# Reshaping a minibinder for a Spiroplasmavirus-related protein

Our target was a Spiroplasmavirus-related protein from Spiroplasma.

Target sequence: MNRYLESLKLKVNISTYALIIYEDLFGSYGELLNKLEKDKYEFSFILKLLFSFSKAADENQFKDFKEFCQKITFKEITENVNEINNLIMEFVGASVNDKNLQEYGELTKK

Starting binder sequence: QEELEEAEEMEARLASEQRERRKLVKEAKEGASSSGDGKELYRKLKIELAFVNIWLAAVRAYREELEEEEEQ

Folding the sequences together gives this model.
Amino acid sequence: MNRYLESLKLKVNISTYALIIYEDLFGSYGELLNKLEKDKYEFSFILKLLFSFSKAADENQFKDFKEFCQKITFKEITENVNEINNLIMEFVGASVNDKNLQEYGELTKK
Amino acid sequence: QEELEEAEEMEARLASEQRERRKLVKEAKEGASSSGDGKELYRKLKIELAFVNIWLAAVRAYREELEEEEEQ
């Protein structure tokens, strides 16, 4: 389902298609998760995921990842943490039906 | 300045979220010893905590940059 992030003026889609795009461009999603689990994380992981979501929604929003990073500034990303992180958490956590996690998700939502 | 105050507020919120998620990870680790469901929850909570750690580091760097600009 396509969504529009008003603060970033960005169309996004967090579907299986976004996963395919991520893996085509950046490598194994499973390896990304393994690195995160082992505290081997980079800020670029957020940018790569967000770009993949944007390309899944509209292939023509950005020419490539370089253009995405040039047009979506560090300031814009850090000023919109909640909106972006909620999207990422939904993408990563969509397969888990855990009551404790669902309760935590409710507490961190608006 | 408003930008600095907003960054400080976001940093404080992320630091609080980090503390809460560290507690959840610790509790999940204690429950993970004997069940596959517990191990999967533990893994998921660690990954989510990693993202909060990334965000906190980024916002701190941004806040420090804003403070340096005001000193000049």

Every structure and effect described here came from a computational model, so each is a plausible prediction that has not been checked by experiment.

## 1. E40Q + K44M + E65M

E40Q + K44M + E65M probably improved binding. On the binder's second helix, Lys44 had rested against target Leu101, whereas Met44 settled onto target Val92 and Gly93, a surface suited to a flexible, nonpolar side chain. Binder Gln40 only grazed target Asn97, and position 65 had no lasting contact before or after. Met44 seemed the likeliest contributor, though it was not tested alone. This variant became the working design.

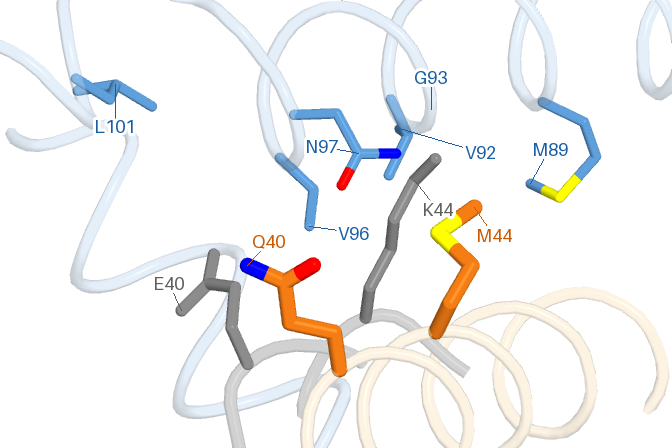
K44M and E40Q near target Val92, Gly93, Asn97 and Leu101, with old side chains in gray, new ones in orange and target residues in blue. Here and below, any dashes link polar atoms that lie close in one sampled model; the text goes by what most predictions agree on, which may be fewer bonds.

## 2. E48Q + A58E

E48Q + A58E was evaluated for its effect on binding, and the prediction was unfavorable. Binder Gln48 lay against target Met89, just as the glutamate had. Binder Ala58, however, had nestled against target Phe43 and Phe74, and Glu58 kept only Phe43. Putting a charge beside those aromatic rings may have been costly. The working design stood.

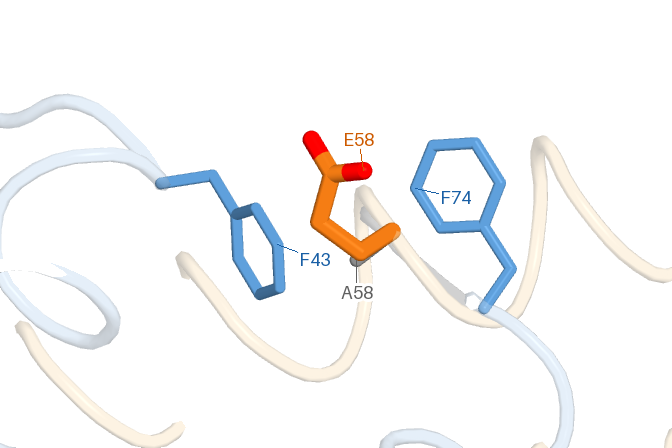
A58E beside target Phe43 and Phe74, with the old binder laid onto the new pose.

## 3. A50S + W55G

For the A50S + W55G variant, predicted affinity fell relative to the working design. Consider what binder Trp55 had been doing: it covered target Ile46, Ile77, Val81 and Ile84, and hydrogen-bonded to Asn85. Glycine left only a faint touch on Val81. Binder Ser50 gained a hydrogen bond to the backbone of target Leu36, but that apparently could not make up for the missing ring. Neither substitution was kept.

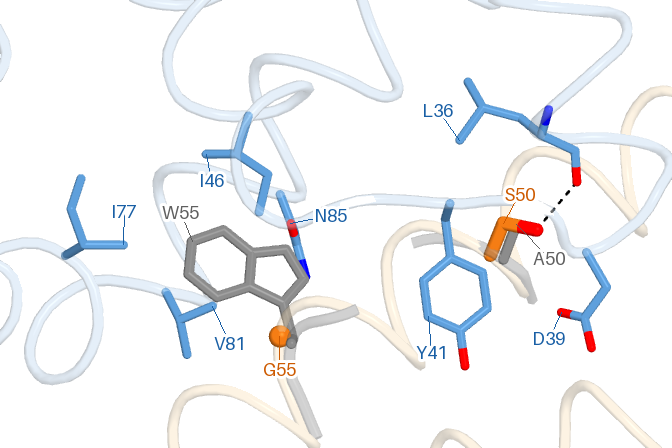
W55G and A50S among target Leu36, Tyr41, Ile46, Ile77, Val81 and Asn85.

## 4. R43V + I47V

For binding to the target, R43V + I47V was predicted to be harmful. Binder Val43 still met target Glu37 but could not form arginine's salt bridge. One helical turn along, binder Ile47 had spanned target Leu33, Leu36 and Glu37, while the shorter valine reached only Leu36. Either loss could have mattered, and the pair was dropped.

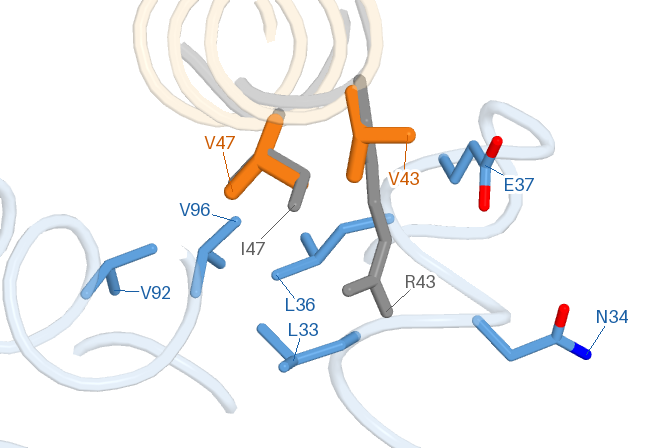
I47V and R43V facing target Leu33, Asn34, Leu36 and Glu37.

## 5. L14A + R43Q

L14A + R43Q probably made no difference to binding. On the binder's first helix, Leu14 had only brushed target Val81, so alanine gave up little. Binder Gln43 lost the salt bridge to target Glu37, as did nearby binder Lys46. That suggested these bridges were dispensable, and pointed toward I47V as the larger cost in the previous variant. The working design was unchanged.

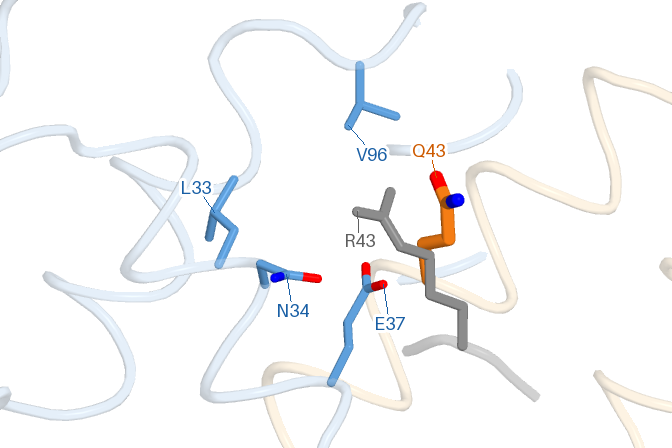
R43Q near target Leu33, Asn34, Glu37 and Val96.

## 6. I47R + F51M

When I47R + F51M was evaluated, the computed verdict was strongly unfavorable. The binder could not be placed reliably, so we had only the old contacts to reason from. Binder Phe51 had sat among target Leu36, Ile46, Leu49, Ile88 and Met89, with binder Ile47 covering the adjoining leucines. Removing the ring while bringing a charge to this oily surface plausibly disrupted the core of the interface. Both substitutions were discarded.

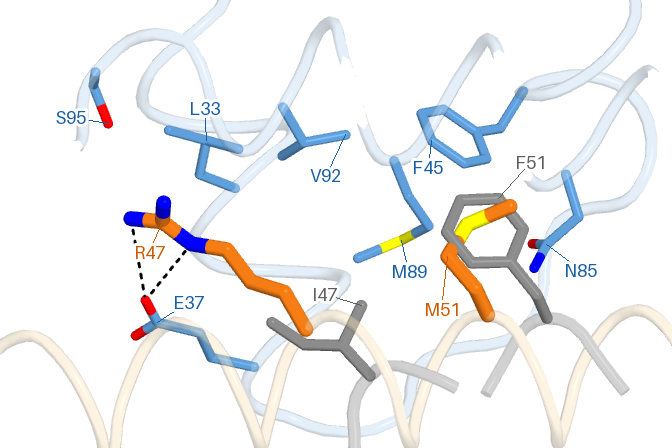
F51M and I47R shown with target Leu33, Glu37, Phe45, Met89 and Val92.

## 7. M10F + Y62H

With M10F + Y62H, modelled affinity dropped below that of the working design. Binder Phe10 leaned on target Val81, as methionine had. Binder Tyr62, late in the second helix, had lain across target Phe74, Lys75 and Thr78, but the smaller histidine merely skimmed Phe74 and Thr78. That lost packing offered the simpler explanation, and the variant was set aside.

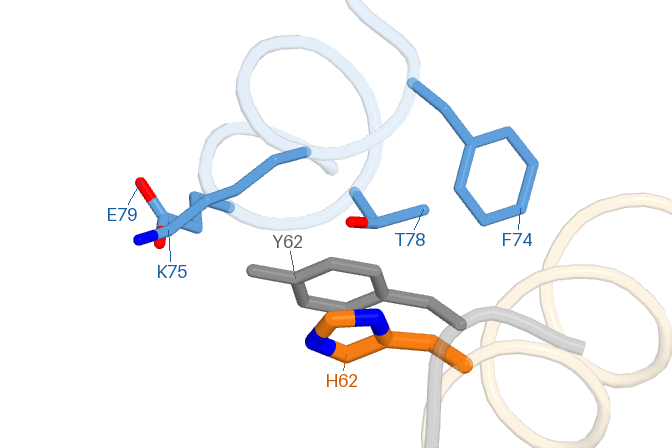
Y62H beside target Phe74, Lys75, Thr78 and Glu79.

## 8. E6R + R13Q

For predicted binding, E6R + R13Q was beneficial. On the first helix, binder Glu6 had held a negative charge close to target Glu79, and arginine turned that repulsion into a salt bridge. Binder Arg13 had lacked a stable partner in the working design, whereas Gln13 hydrogen-bonded to target Asn82. Both may have helped, and both entered the working design.

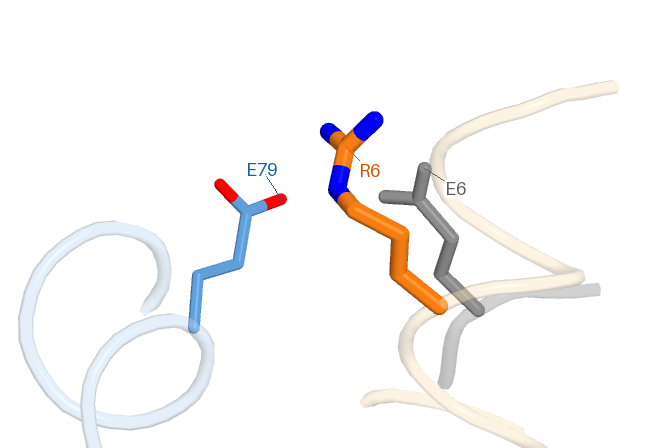
E6R next to target Glu79.

## 9. V59I + A61L

V59I + A61L probably left binding about where it was. Both larger side chains firmed up glancing contacts, binder Ile59 with target Thr78 and binder Leu61 with target Phe74. Binder Met65 also reached Phe74. The contacts did not explain why this extra packing brought no clear gain, and the pair was not adopted.

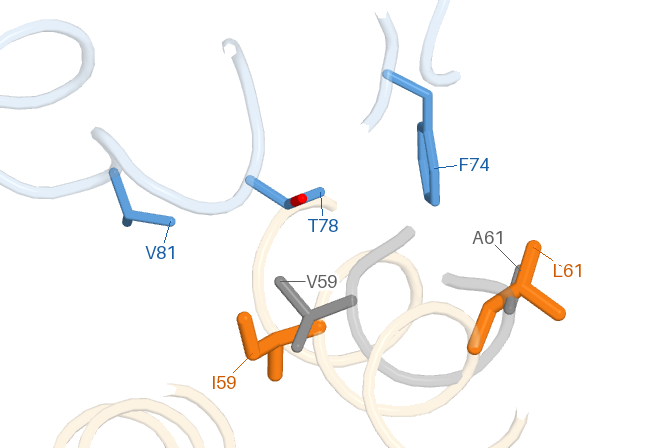
V59I and A61L near target Phe74, Thr78 and Val81.

## 10. A50M + V59N

A50M + V59N was assessed for binding, and the predicted effect was unfavorable. Binder Ala50 had fitted against target Leu36 and Tyr41, and methionine added target Asp39. Binder Asn59 rested on target Thr78, which valine had scarcely reached. Elsewhere, binder Met44 lost target Val92. Perhaps the bulk at position 50 shifted the helix, or asparagine, a poor helix former, unsettled it. Neither went forward.

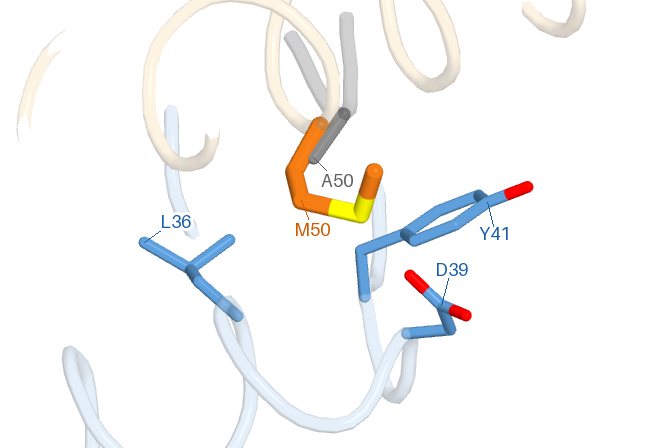
A50M against target Leu36, Asp39 and Tyr41.

## 11. E3S + K46A

For the E3S + K46A variant, expected affinity stayed level. Binder Glu3 had formed a salt bridge with target Lys75 while sitting near the like charge of target Glu79; neutral serine hydrogen-bonded to both. Binder Ala46 still touched target Glu37 but gave up lysine's salt bridge. These trades may have been small or may have cancelled, and the working design remained as it was.

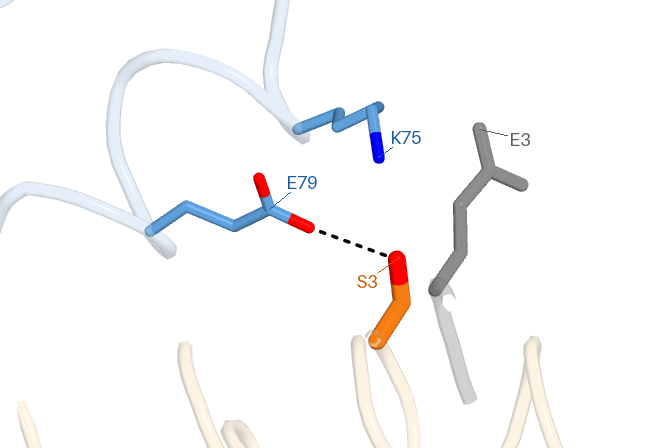
E3S beside target Lys75 and Glu79.

## 12. I47M + Y62F

In the model, I47M + Y62F was harmful to binding. Binder Met47 kept target Leu33 and Glu37 but lost isoleucine's contact with Leu36. Binder Phe62 still covered target Phe74, Lys75 and Thr78, yet without tyrosine's hydroxyl it could not hydrogen-bond to Glu79. Either loss might have been responsible, and neither substitution was retained.

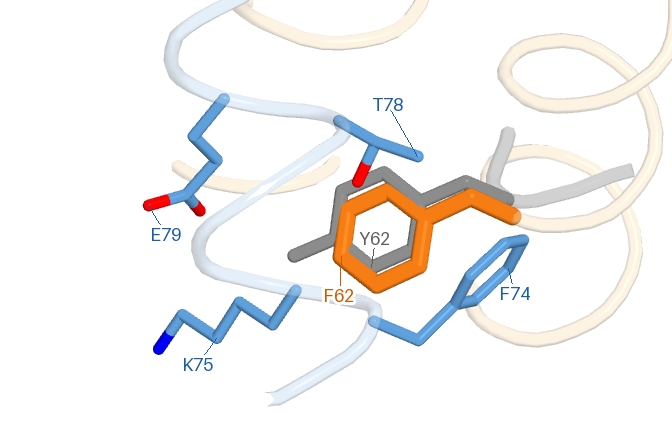
Y62F alongside target Phe74, Lys75, Thr78 and Glu79.

## 13. E3R + R43L + Y62K

E3R + R43L + Y62K probably impaired binding. Binder Arg3 replaced an attraction to target Lys75 with a repulsion. Binder Leu43 reached target Val96 but surrendered the polar bonds to target Asn34 and Glu37. Binder Lys62 formed a salt bridge with target Glu79, at the price of all the packing tyrosine had supplied. Any of these could have contributed, and the working design held.

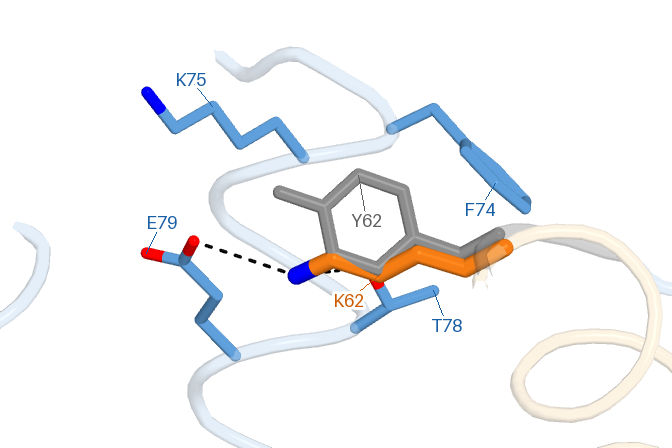
Y62K near target Phe74, Lys75, Thr78 and Glu79.

## 14. R6Y + L14W

R6Y + L14W was evaluated, and the computed call on binding was unfavorable. Binder Tyr6 hardly met target Glu79, where arginine had made a salt bridge. Binder Trp14 kept leucine's contact with target Val81 and added Asn85, but binder Met10 lost its own hold on Val81. The missing bridge, crowding by tryptophan, or both may have been to blame. The variant was dropped.

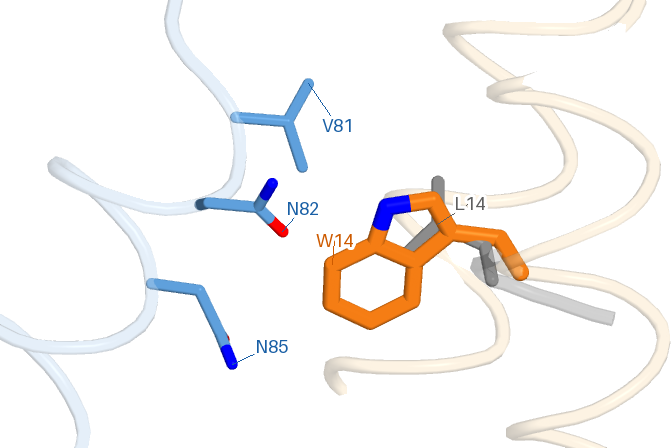
L14W beside target Val81, Asn82 and Asn85.

## 15. A61L + Y62R

For the A61L + Y62R variant, predicted affinity rose relative to the working design. Binder Leu61 pressed against target Phe74, which alanine had only grazed. Binder Arg62 preserved tyrosine's packing along target Phe74, Lys75 and Thr78, despite the like charge of Lys75, and exchanged the hydrogen bond to Glu79 for a salt bridge.

Recall that A61L had brought no clear gain alongside V59I. That hinted at arginine, alone or together with leucine, as the source of the improvement. Both joined the working design.

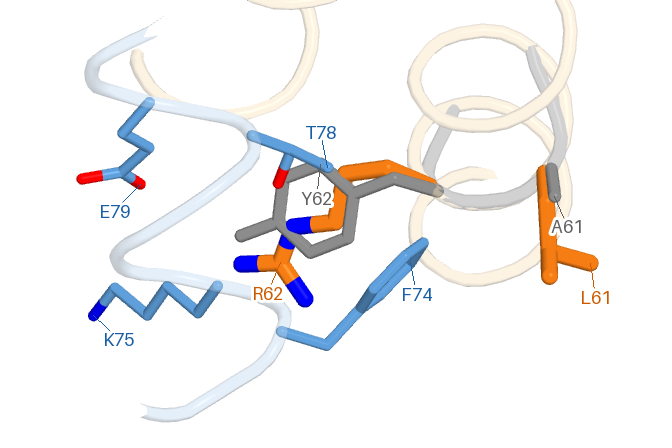
Y62R and A61L against target Phe74, Lys75, Thr78 and Glu79.

## 16. Q40F + F51H + A58Y

For binding to the target, Q40F + F51H + A58Y was predicted to be very harmful. Binder His51 met target Phe45 and Met89 but lost phenylalanine's contacts with Leu36, Ile46, Leu49 and Ile88. The other substitutions added contacts: binder Phe40 lay on target Val96, Asn100 and Tyr104, while binder Tyr58 extended to target Ile46 and Ile77 and hydrogen-bonded to the backbone of Phe43. A polar ring at a hydrophobic site was the likeliest problem, although bulk at position 58 could also have disturbed the fit. None was kept.

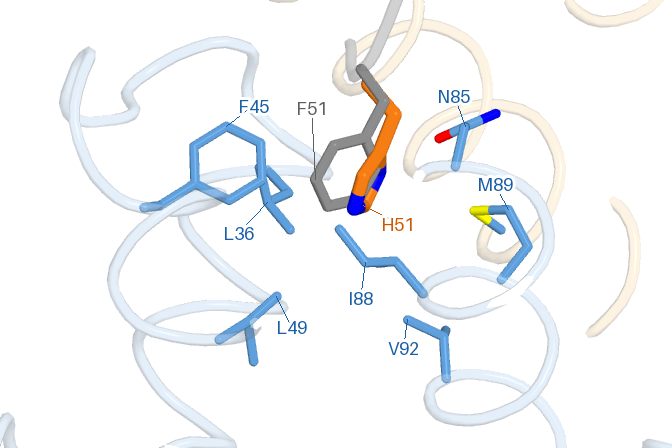
F51H among target Leu36, Phe45, Leu49, Ile88 and Met89.

## What the predictions favored

The best design overall came from variant 15 and carried E6R + R13Q + E40Q + K44M + A61L + Y62R + E65M. Its interface was modelled with confidence, and it was predicted to bind far better than the starting design.

Final sequence: QEELERAEEMEAQLASEQRERRKLVKEAKEGASSSGDGKQLYRMLKIELAFVNIWLAAVRLRREMLEEEEEQ

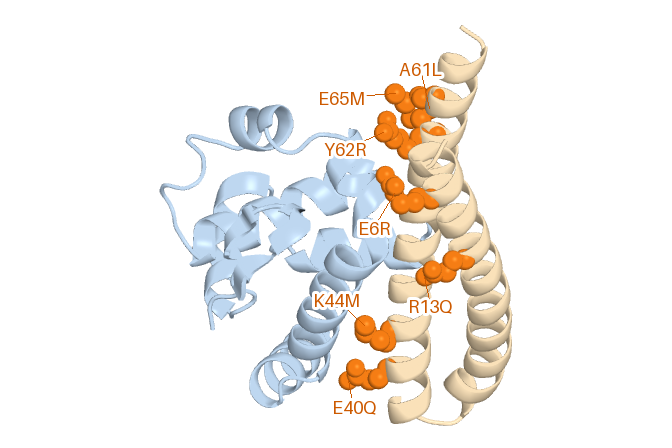
The whole final complex, with the target in pale blue, the binder in pale orange and side chains that differ from the start as orange spheres.

So what did this target want? The predictions favored a hydrophobic face on the binder's second helix: branched Ile47 over target Leu33 and Leu36, aromatic Phe51 in the neighboring nonpolar pocket, and large Trp55 combining broad packing with a hydrogen bond to target Asn85. Beside them, they favored small alanines at binder positions 50 and 58, and methionine at 44 against target Val92, Gly93 and Val96.

Around that core, they favored binder arginines at 6 and 62 to pair with target Glu79, and glutamine at 13 to meet target Asn82. Position 62 appeared to need both packing and a polar bond, which histidine, phenylalanine and lysine did not supply together. The salt bridges from binder positions 3, 43 and 46 looked more negotiable.

Because substitutions always came in groups, these assignments remained inferences. With that caution, the predictions argued against shrinking the binder's core side chains or making them polar, enlarging the alanines at 50 and 58, and accepting a like charge near target Lys75 or Glu79 with no compensating bond.